The target is a WG repeat-containing protein from Phyllobacteriaceae.

Target sequence: MLTALLMSLLLAQAGDTNVAPLADTYPLPCTYWSERDLETVEHCAAQTADGYSIAPAILADLSYTDDLATITFPGHQWFYRHRNGRLVEVLTYDNGPDAFAEGLARGRIGDDLVYIDHDLDVKISAPYTFGFPFENGRADVCTGCVSKPVGNGEYSYMAGGLWGVIDKQGREIVKLAPLPEQGEKPAKP

Starting minibinder: MKWTIKYYPGEGYVTVKLPVDGELIVIFVKREKMDELRAKLNDEEIVRLLLKIYASAIGRPYNYN

Folding the sequences together gives this model.
Amino acid sequence: MLTALLMSLLLAQAGDTNVAPLADTYPLPCTYWSERDLETVEHCAAQTADGYSIAPAILADLSYTDDLATITFPGHQWFYRHRNGRLVEVLTYDNGPDAFAEGLARGRIGDDLVYIDHDLDVKISAPYTFGFPFENGRADVCTGCVSKPVGNGEYSYMAGGLWGVIDKQGREIVKLAPLPEQGEKPAKP
Amino acid sequence: MKWTIKYYPGEGYVTVKLPVDGELIVIFVKREKMDELRAKLNDEEIVRLLLKIYASAIGRPYNYN
Repeated sequence: MLTALLMSLLLAQAGDTNVAPLADTYPLPCTYWSERDLETVEHCAAQTADGYSIAPAILADLSYTDDLATITFPGHQWFYRHRNGRLVEVLTYDNGPDAFAEGLARGRIGDDLVYIDHDLDVKISAPYTFGFPFENGRADVCTGCVSKPVGNGEYSYMAGGLWGVIDKQGREIVKLAPLPEQGEKPAKP
Repeated sequence: MKWTIKYYPGEGYVTVKLPVDGELIVIFVKREKMDELRAKLNDEEIVRLLLKIYASAIGRPYNYN
């Protein structure tokens, strides 16, 4: 501990060079749970091509439950961070990151919804725009569907897309197809 | 008409399946709003309210009786 502090002081005392401050290396703030509290840190991360590079001091301060910690960055939904080093963005709604249902959670890669396991491995990947949590080994999924807010956003509805049902291996139990509303409206009584 | 209300962490939603037409309607309700609705309305009243909101949002006359 003293040795690490002395090493840091020696680097800071490395003379008259303009050593980039930690803020230049990790310019983005983050919010995460430590063992004590919810922390917000101004110099936490840098955006990379694959996601985020997180400062080592912040990584060391994460609180893990069952090998998972949670962290978020401005403008993004929550991420799971696994002790194995994986970091995956997951769906969030009102009160936190998507929970695991039947061993799978709903992740996001680009605009695609994916299903990830507890090690944060992608188990189901297809161009789904939305999908439900697994229940009884099945999930409703869609491609090309969009969520449309109503009023101030307290309500929203799904519009358009191709809808189907998958199993936990991603096999289509019900083939993705347009809902009747999308192709041809039934006659009203 | 068949309907379900399900809660998951961070979401509430209603799924309505109209058996004759096969129409699937999926409406999301933020958790706090759903709690307000359930304090005042039973599940059938909630579903009918949500269907009125849906019909209005898509420009359709309400006829889910």

Nothing here is measured in a lab: the structures and the effect of each mutation are all computed predictions.

Swapping in Y54->D is predicted to leave a much weaker binder. Y54, on the binder's second helix, packs against the target's Y157, and with aspartate there no reliable pose emerges. A short, charged side chain is probably a poor substitute for a ring lying against another ring. The starting design remains the parent sequence.

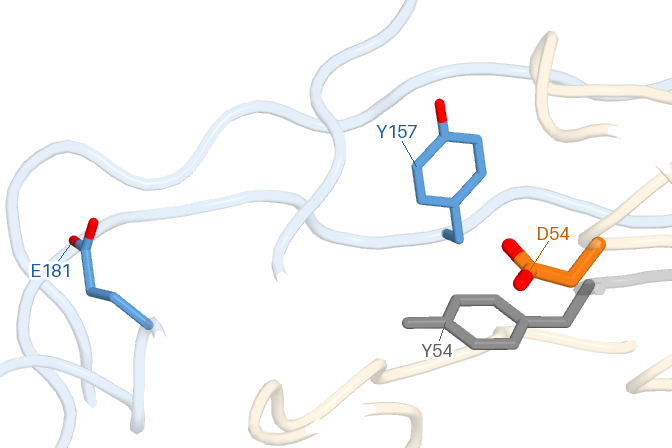
Y54->D near the target's Y157 and E181, with the old side chain gray, the new one orange and target residues blue. Throughout, dashed lines are the polar contacts of just the one model drawn; the text counts only contacts that most of the models share.

The pair E11->W and T15->V seems to help predicted binding. In a binder loop, E11 touches the target's Y93 and forms a salt bridge with R106. Tryptophan gives up the charge pairing but lies against both residues and also reaches F130, F132 and P133. On the binder's second strand, T15 has no steady contact, whereas valine meets F132. Covering this aromatic patch plausibly outweighs the salt bridge, though neither mutation can be credited alone. Both enter the parent sequence.

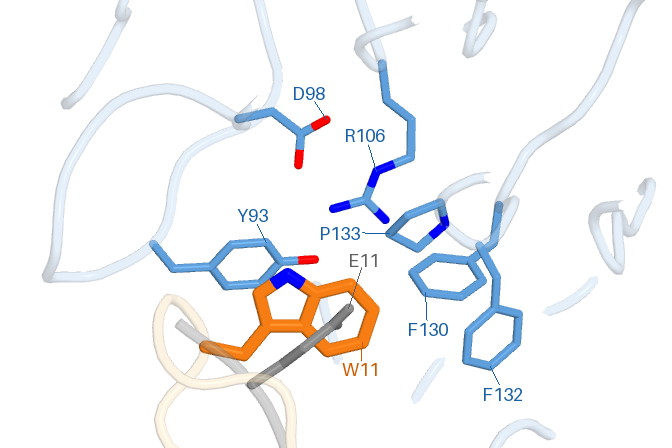
E11->W with the target's Y93, D98, R106, F130, F132 and P133.

If L24->Y were made, binding would probably be badly compromised. In the parent sequence, L24 on the third strand rests on the target's W163, while tyrosine only grazes L179. The binder's V26 also loses W163, and its K17 loses F132. The larger, more polar ring apparently cannot settle where leucine does, so L24 stays.

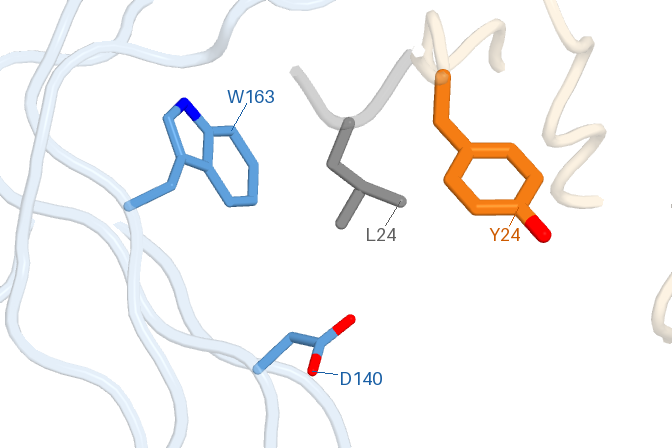
L24->Y with the target's D140 and W163.

For the Y8->F variant, the predicted strength of binding shrinks. The binder's loop residue Y8 lies against the target's F132 and P133. Phenylalanine keeps only P133, and the pose shifts, with the binder's A57 now touching V150. The missing hydroxyl may help position the ring, although no hydrogen bond is seen that would establish this. Tyrosine is retained.

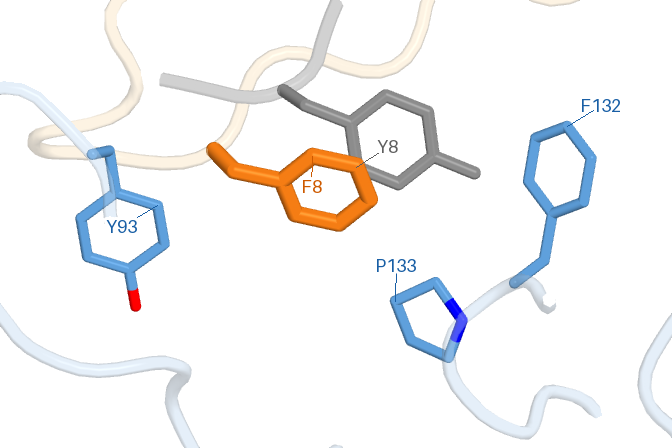
Y8->F with the target's Y93, F132 and P133.

F28->S appears to impair binding in the prediction. F28, on the binder's third strand, packs against the target's F130, S156 and M158 and makes a backbone hydrogen bond with S156. Serine preserves that bond but loses the packing, and the binder shifts. Strand pairing alone seems unable to make up for a missing nonpolar side chain, and the parent sequence is unchanged.

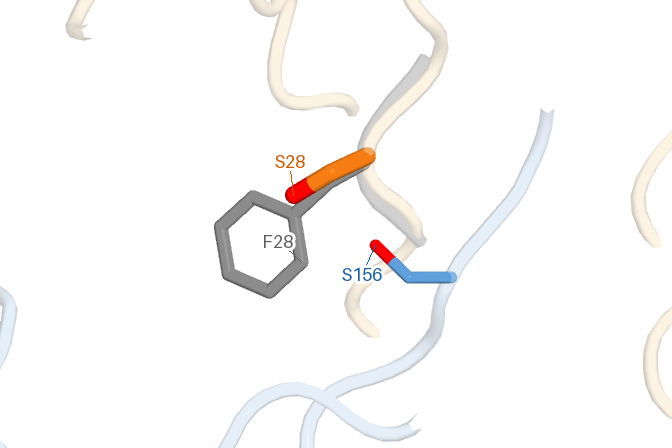
F28->S beside the target's S156, with the old binder overlaid on the new pose.

Swapping in F28->L is expected to give a stronger binder. Leucine keeps the backbone bond to the target's S156 and the packing on F130 and M158, and trades side-chain contact with S156 for F132. Nearby, the binder's L24 moves from W163 to P180, while its K17 and V26 leave F132. Taken with serine, this suggests that the site needs hydrophobic bulk but accommodates a branched chain better than a flat ring. L28 is carried forward.

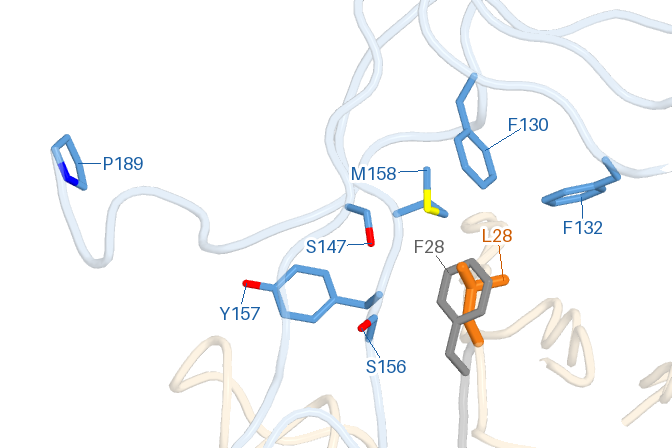
F28->L with the target's F130, F132, S147, S156, Y157, M158 and P189.

Y8->E seems to hurt predicted binding severely. Y8 now contacts the target's F132, P133 and E135. Glutamate keeps P133 and gains a salt bridge with R106, but sits close to the like charge of D98. The pose shifts, and the binder's W11 loses F130 and F132. The new charge pair probably cannot repay the repulsion and lost packing, so Y8 stays.

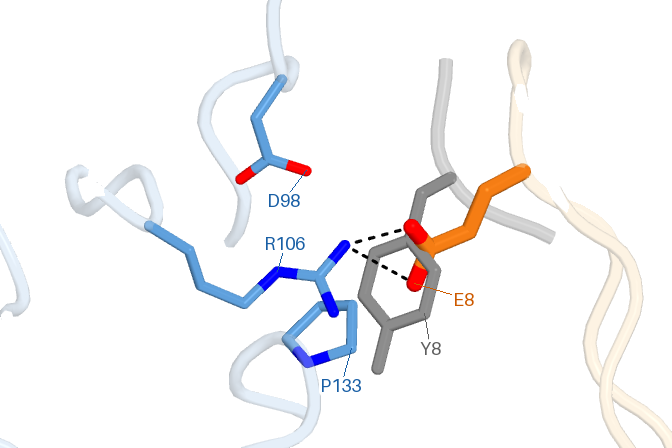
Y8->E with the target's D98, R106 and P133, the old binder overlaid on the new pose.

If E23->T were made, binding would probably be weakened. E23, on the binder's third strand, packs against the target's E181 despite their like charges. Threonine merely brushes L179, P180 and Q182. The binder's L24 returns from P180 to W163 and its L28 loses F132, among other rearrangements. A short, branched side chain may lack the reach for this target loop. E23 is kept.

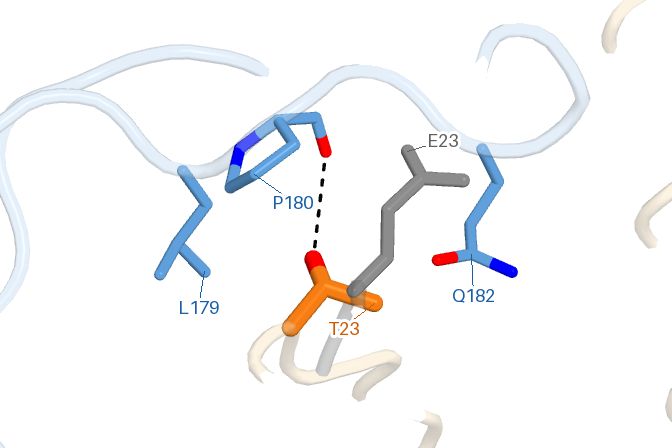
E23->T with the target's L179, P180 and Q182, the old binder overlaid on the new pose.

For the V15->I variant, the computed strength of binding shrinks sharply. The binder's V15 touches the target's F132, and isoleucine adds F130. However, the binder's W11 loses both of those rings, and its L24 loses P180. The extra methyl group seems to compete with tryptophan for the same surface, so one residue gains at its neighbor's expense. Valine remains.

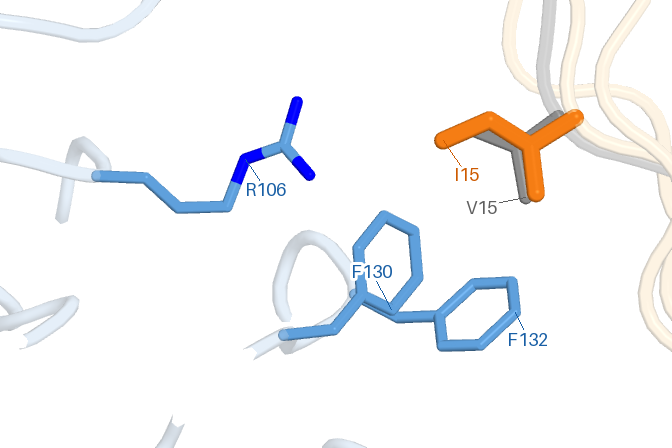
V15->I with the target's R106, F130 and F132, the old binder overlaid on the new pose.

Together, Y8->F and G22->W appear to impair predicted binding greatly. Binder position 8 keeps the target's P133 but loses F132 and E135. In another binder loop, tryptophan at 22 only skims P180, as glycine does. W11 loses F132, and a new salt bridge from the binder's R31 to the target's D94 does not compensate. Y8->F is already unfavorable in an earlier parent sequence, and removing glycine may strain the loop, but their shares cannot be separated here. Neither is kept.

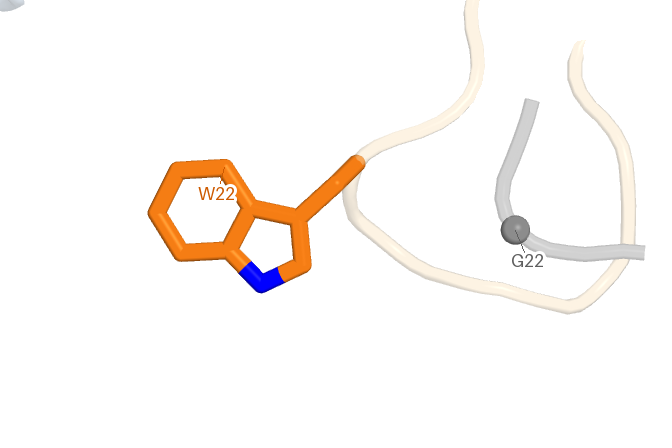
G22->W, with the old binder overlaid on the new pose and no target residue near enough to draw.

Swapping in E23->N is predicted to leave a far weaker binder. Asparagine still packs on the target's E181, and removing a like charge might look helpful. Yet, as with threonine, the binder's L24 loses P180 and its L28 loses F132. The longer glutamate may help seat the strand, although the contacts do not explain the size of the drop. E23 stays.

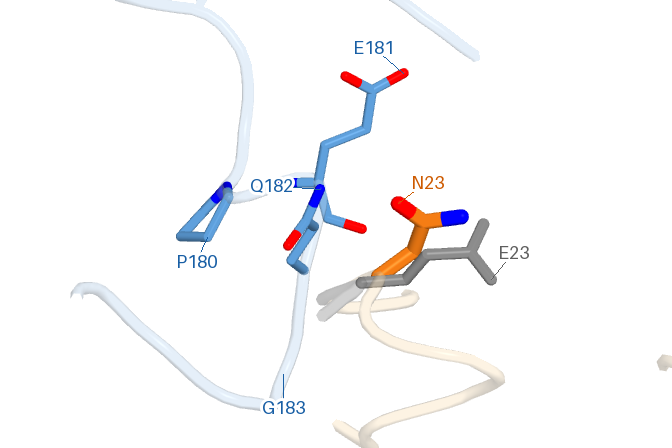
E23->N with the target's P180, E181, Q182 and G183.

L50->F seems to hurt modelled binding considerably. On the binder's second helix, either side chain packs against the target's Y155. The losses lie elsewhere: the binder's W11 and L28 both leave F132, and its L24 leaves P180. The bulkier ring may nudge the whole binder out of place, so leucine is retained.

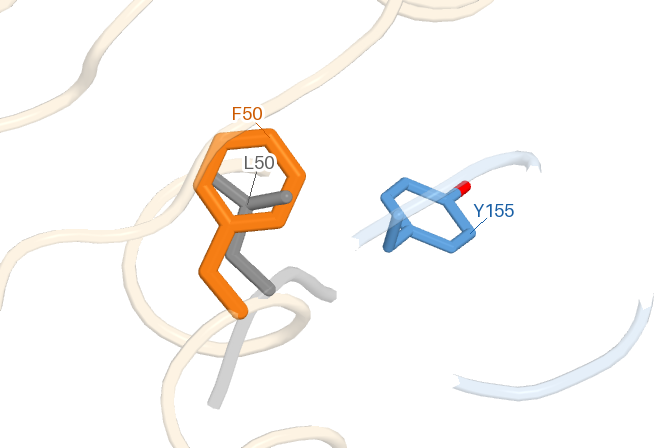
L50->F beside the target's Y155.

If V26->F and L28->W were made together, binding would probably be severely compromised. In the parent sequence, these third-strand residues form backbone hydrogen bonds with the target's M158 and S156, respectively, and both pack on M158. With the two rings installed, no dependable pose is found. Crowding along the paired strands is a likely cause, though either mutation or both could be responsible. The pair is dropped.

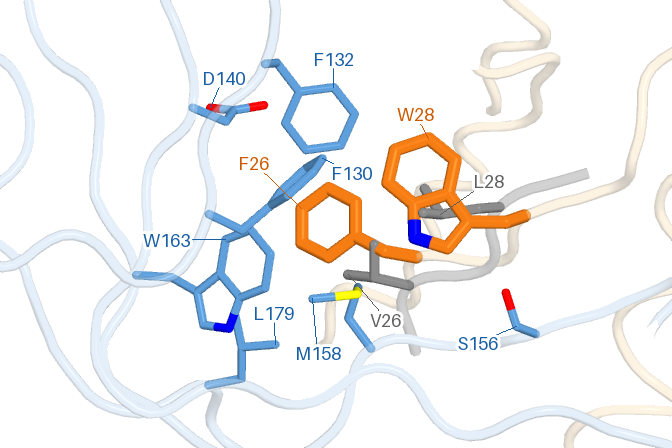
V26->F and L28->W with the target's F130, F132, D140, S156, M158, W163 and L179.

For the V26->I variant, the predicted strength of binding grows. Isoleucine keeps valine's backbone bond and packing with the target's M158 and extends to W163 and L179. It retains the branching that suits a strand, and its extra methyl group apparently fills free space, whereas the same change at binder position 15 displaces W11. I26 joins the parent sequence.

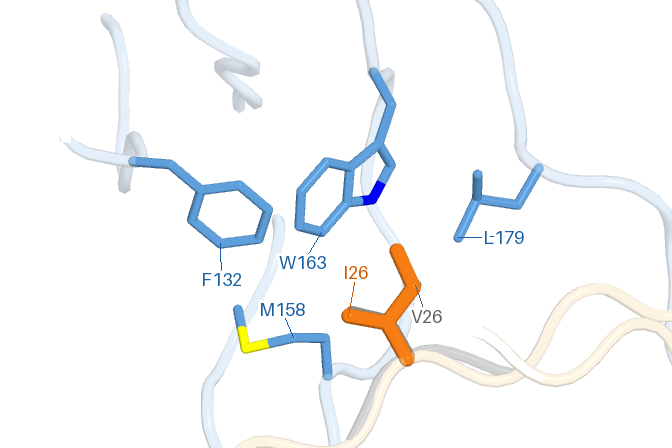
V26->I with the target's F132, M158, W163 and L179.

The combination of Y8->W and R60->W appears to impair predicted binding. Tryptophan at binder position 8 holds the target's F132 and P133 but loses E135. The binder's loop residue R60 has no steady contact, while tryptophan there packs on the target's K185 and hydrogen-bonds to its backbone. Meanwhile, the binder's I26 loses L179. The peripheral gain may not offset these losses, but neither mutation is tested alone, and neither is kept.

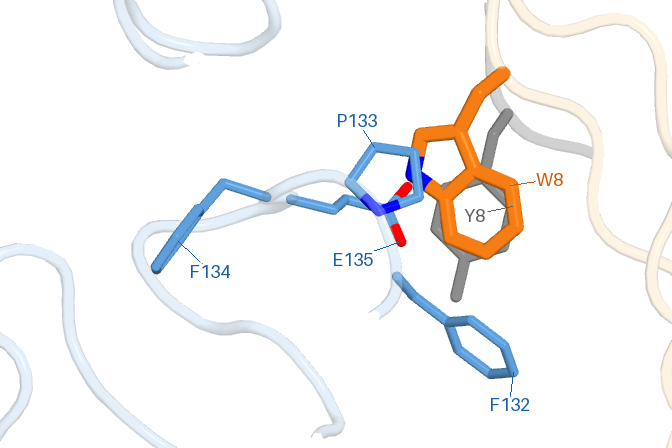
Y8->W with the target's F132, P133, F134 and E135.

The best design overall carries E11->W, T15->V, V26->I and F28->L. It has a confidently modelled interface and is predicted to bind far better than the starting design.

Final sequence: MKWTIKYYPGWGYVVVKLPVDGELIIILVKREKMDELRAKLNDEEIVRLLLKIYASAIGRPYNYN

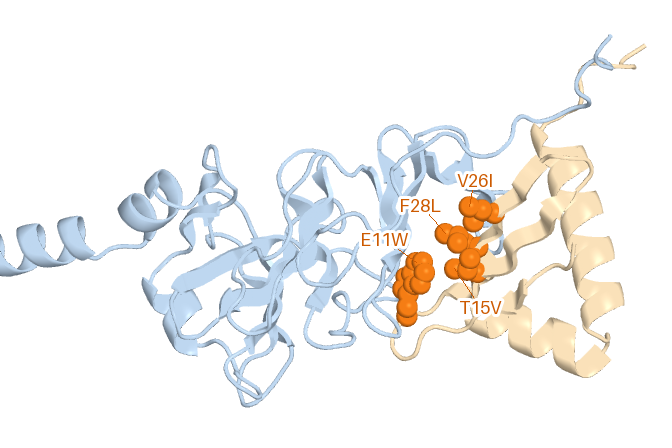
The final complex, with the target pale blue, the binder pale orange and the side chains that differ from the start as orange spheres.

The predictions favor a binder whose third strand pairs with the target's backbone at E154, S156 and M158, using binder positions 30, 28 and 26. Medium-sized aliphatic side chains suit this strand: leucine at 24 and 28, and isoleucine at 26. The target's patch around F130, F132 and P133 is best covered by tyrosine at 8, tryptophan at 11 and a compact valine at 15. On the binder's second helix, L50 and Y54 are preferred against the target's Y155 and Y157, while glutamate at 23 does better than either shorter neutral replacement. Salt bridges from the binder's K6, K17 and K33 to the target's E135, D140 and E154 complete the modelled interface, though they go untested.

The predictions argue against acidic residues at 8 or 54, serine at 28, a ring at 24 or 50, and large rings at 26 and 28 together. Added bulk is favored where it reaches uncovered nonpolar surface without dislodging its neighbors.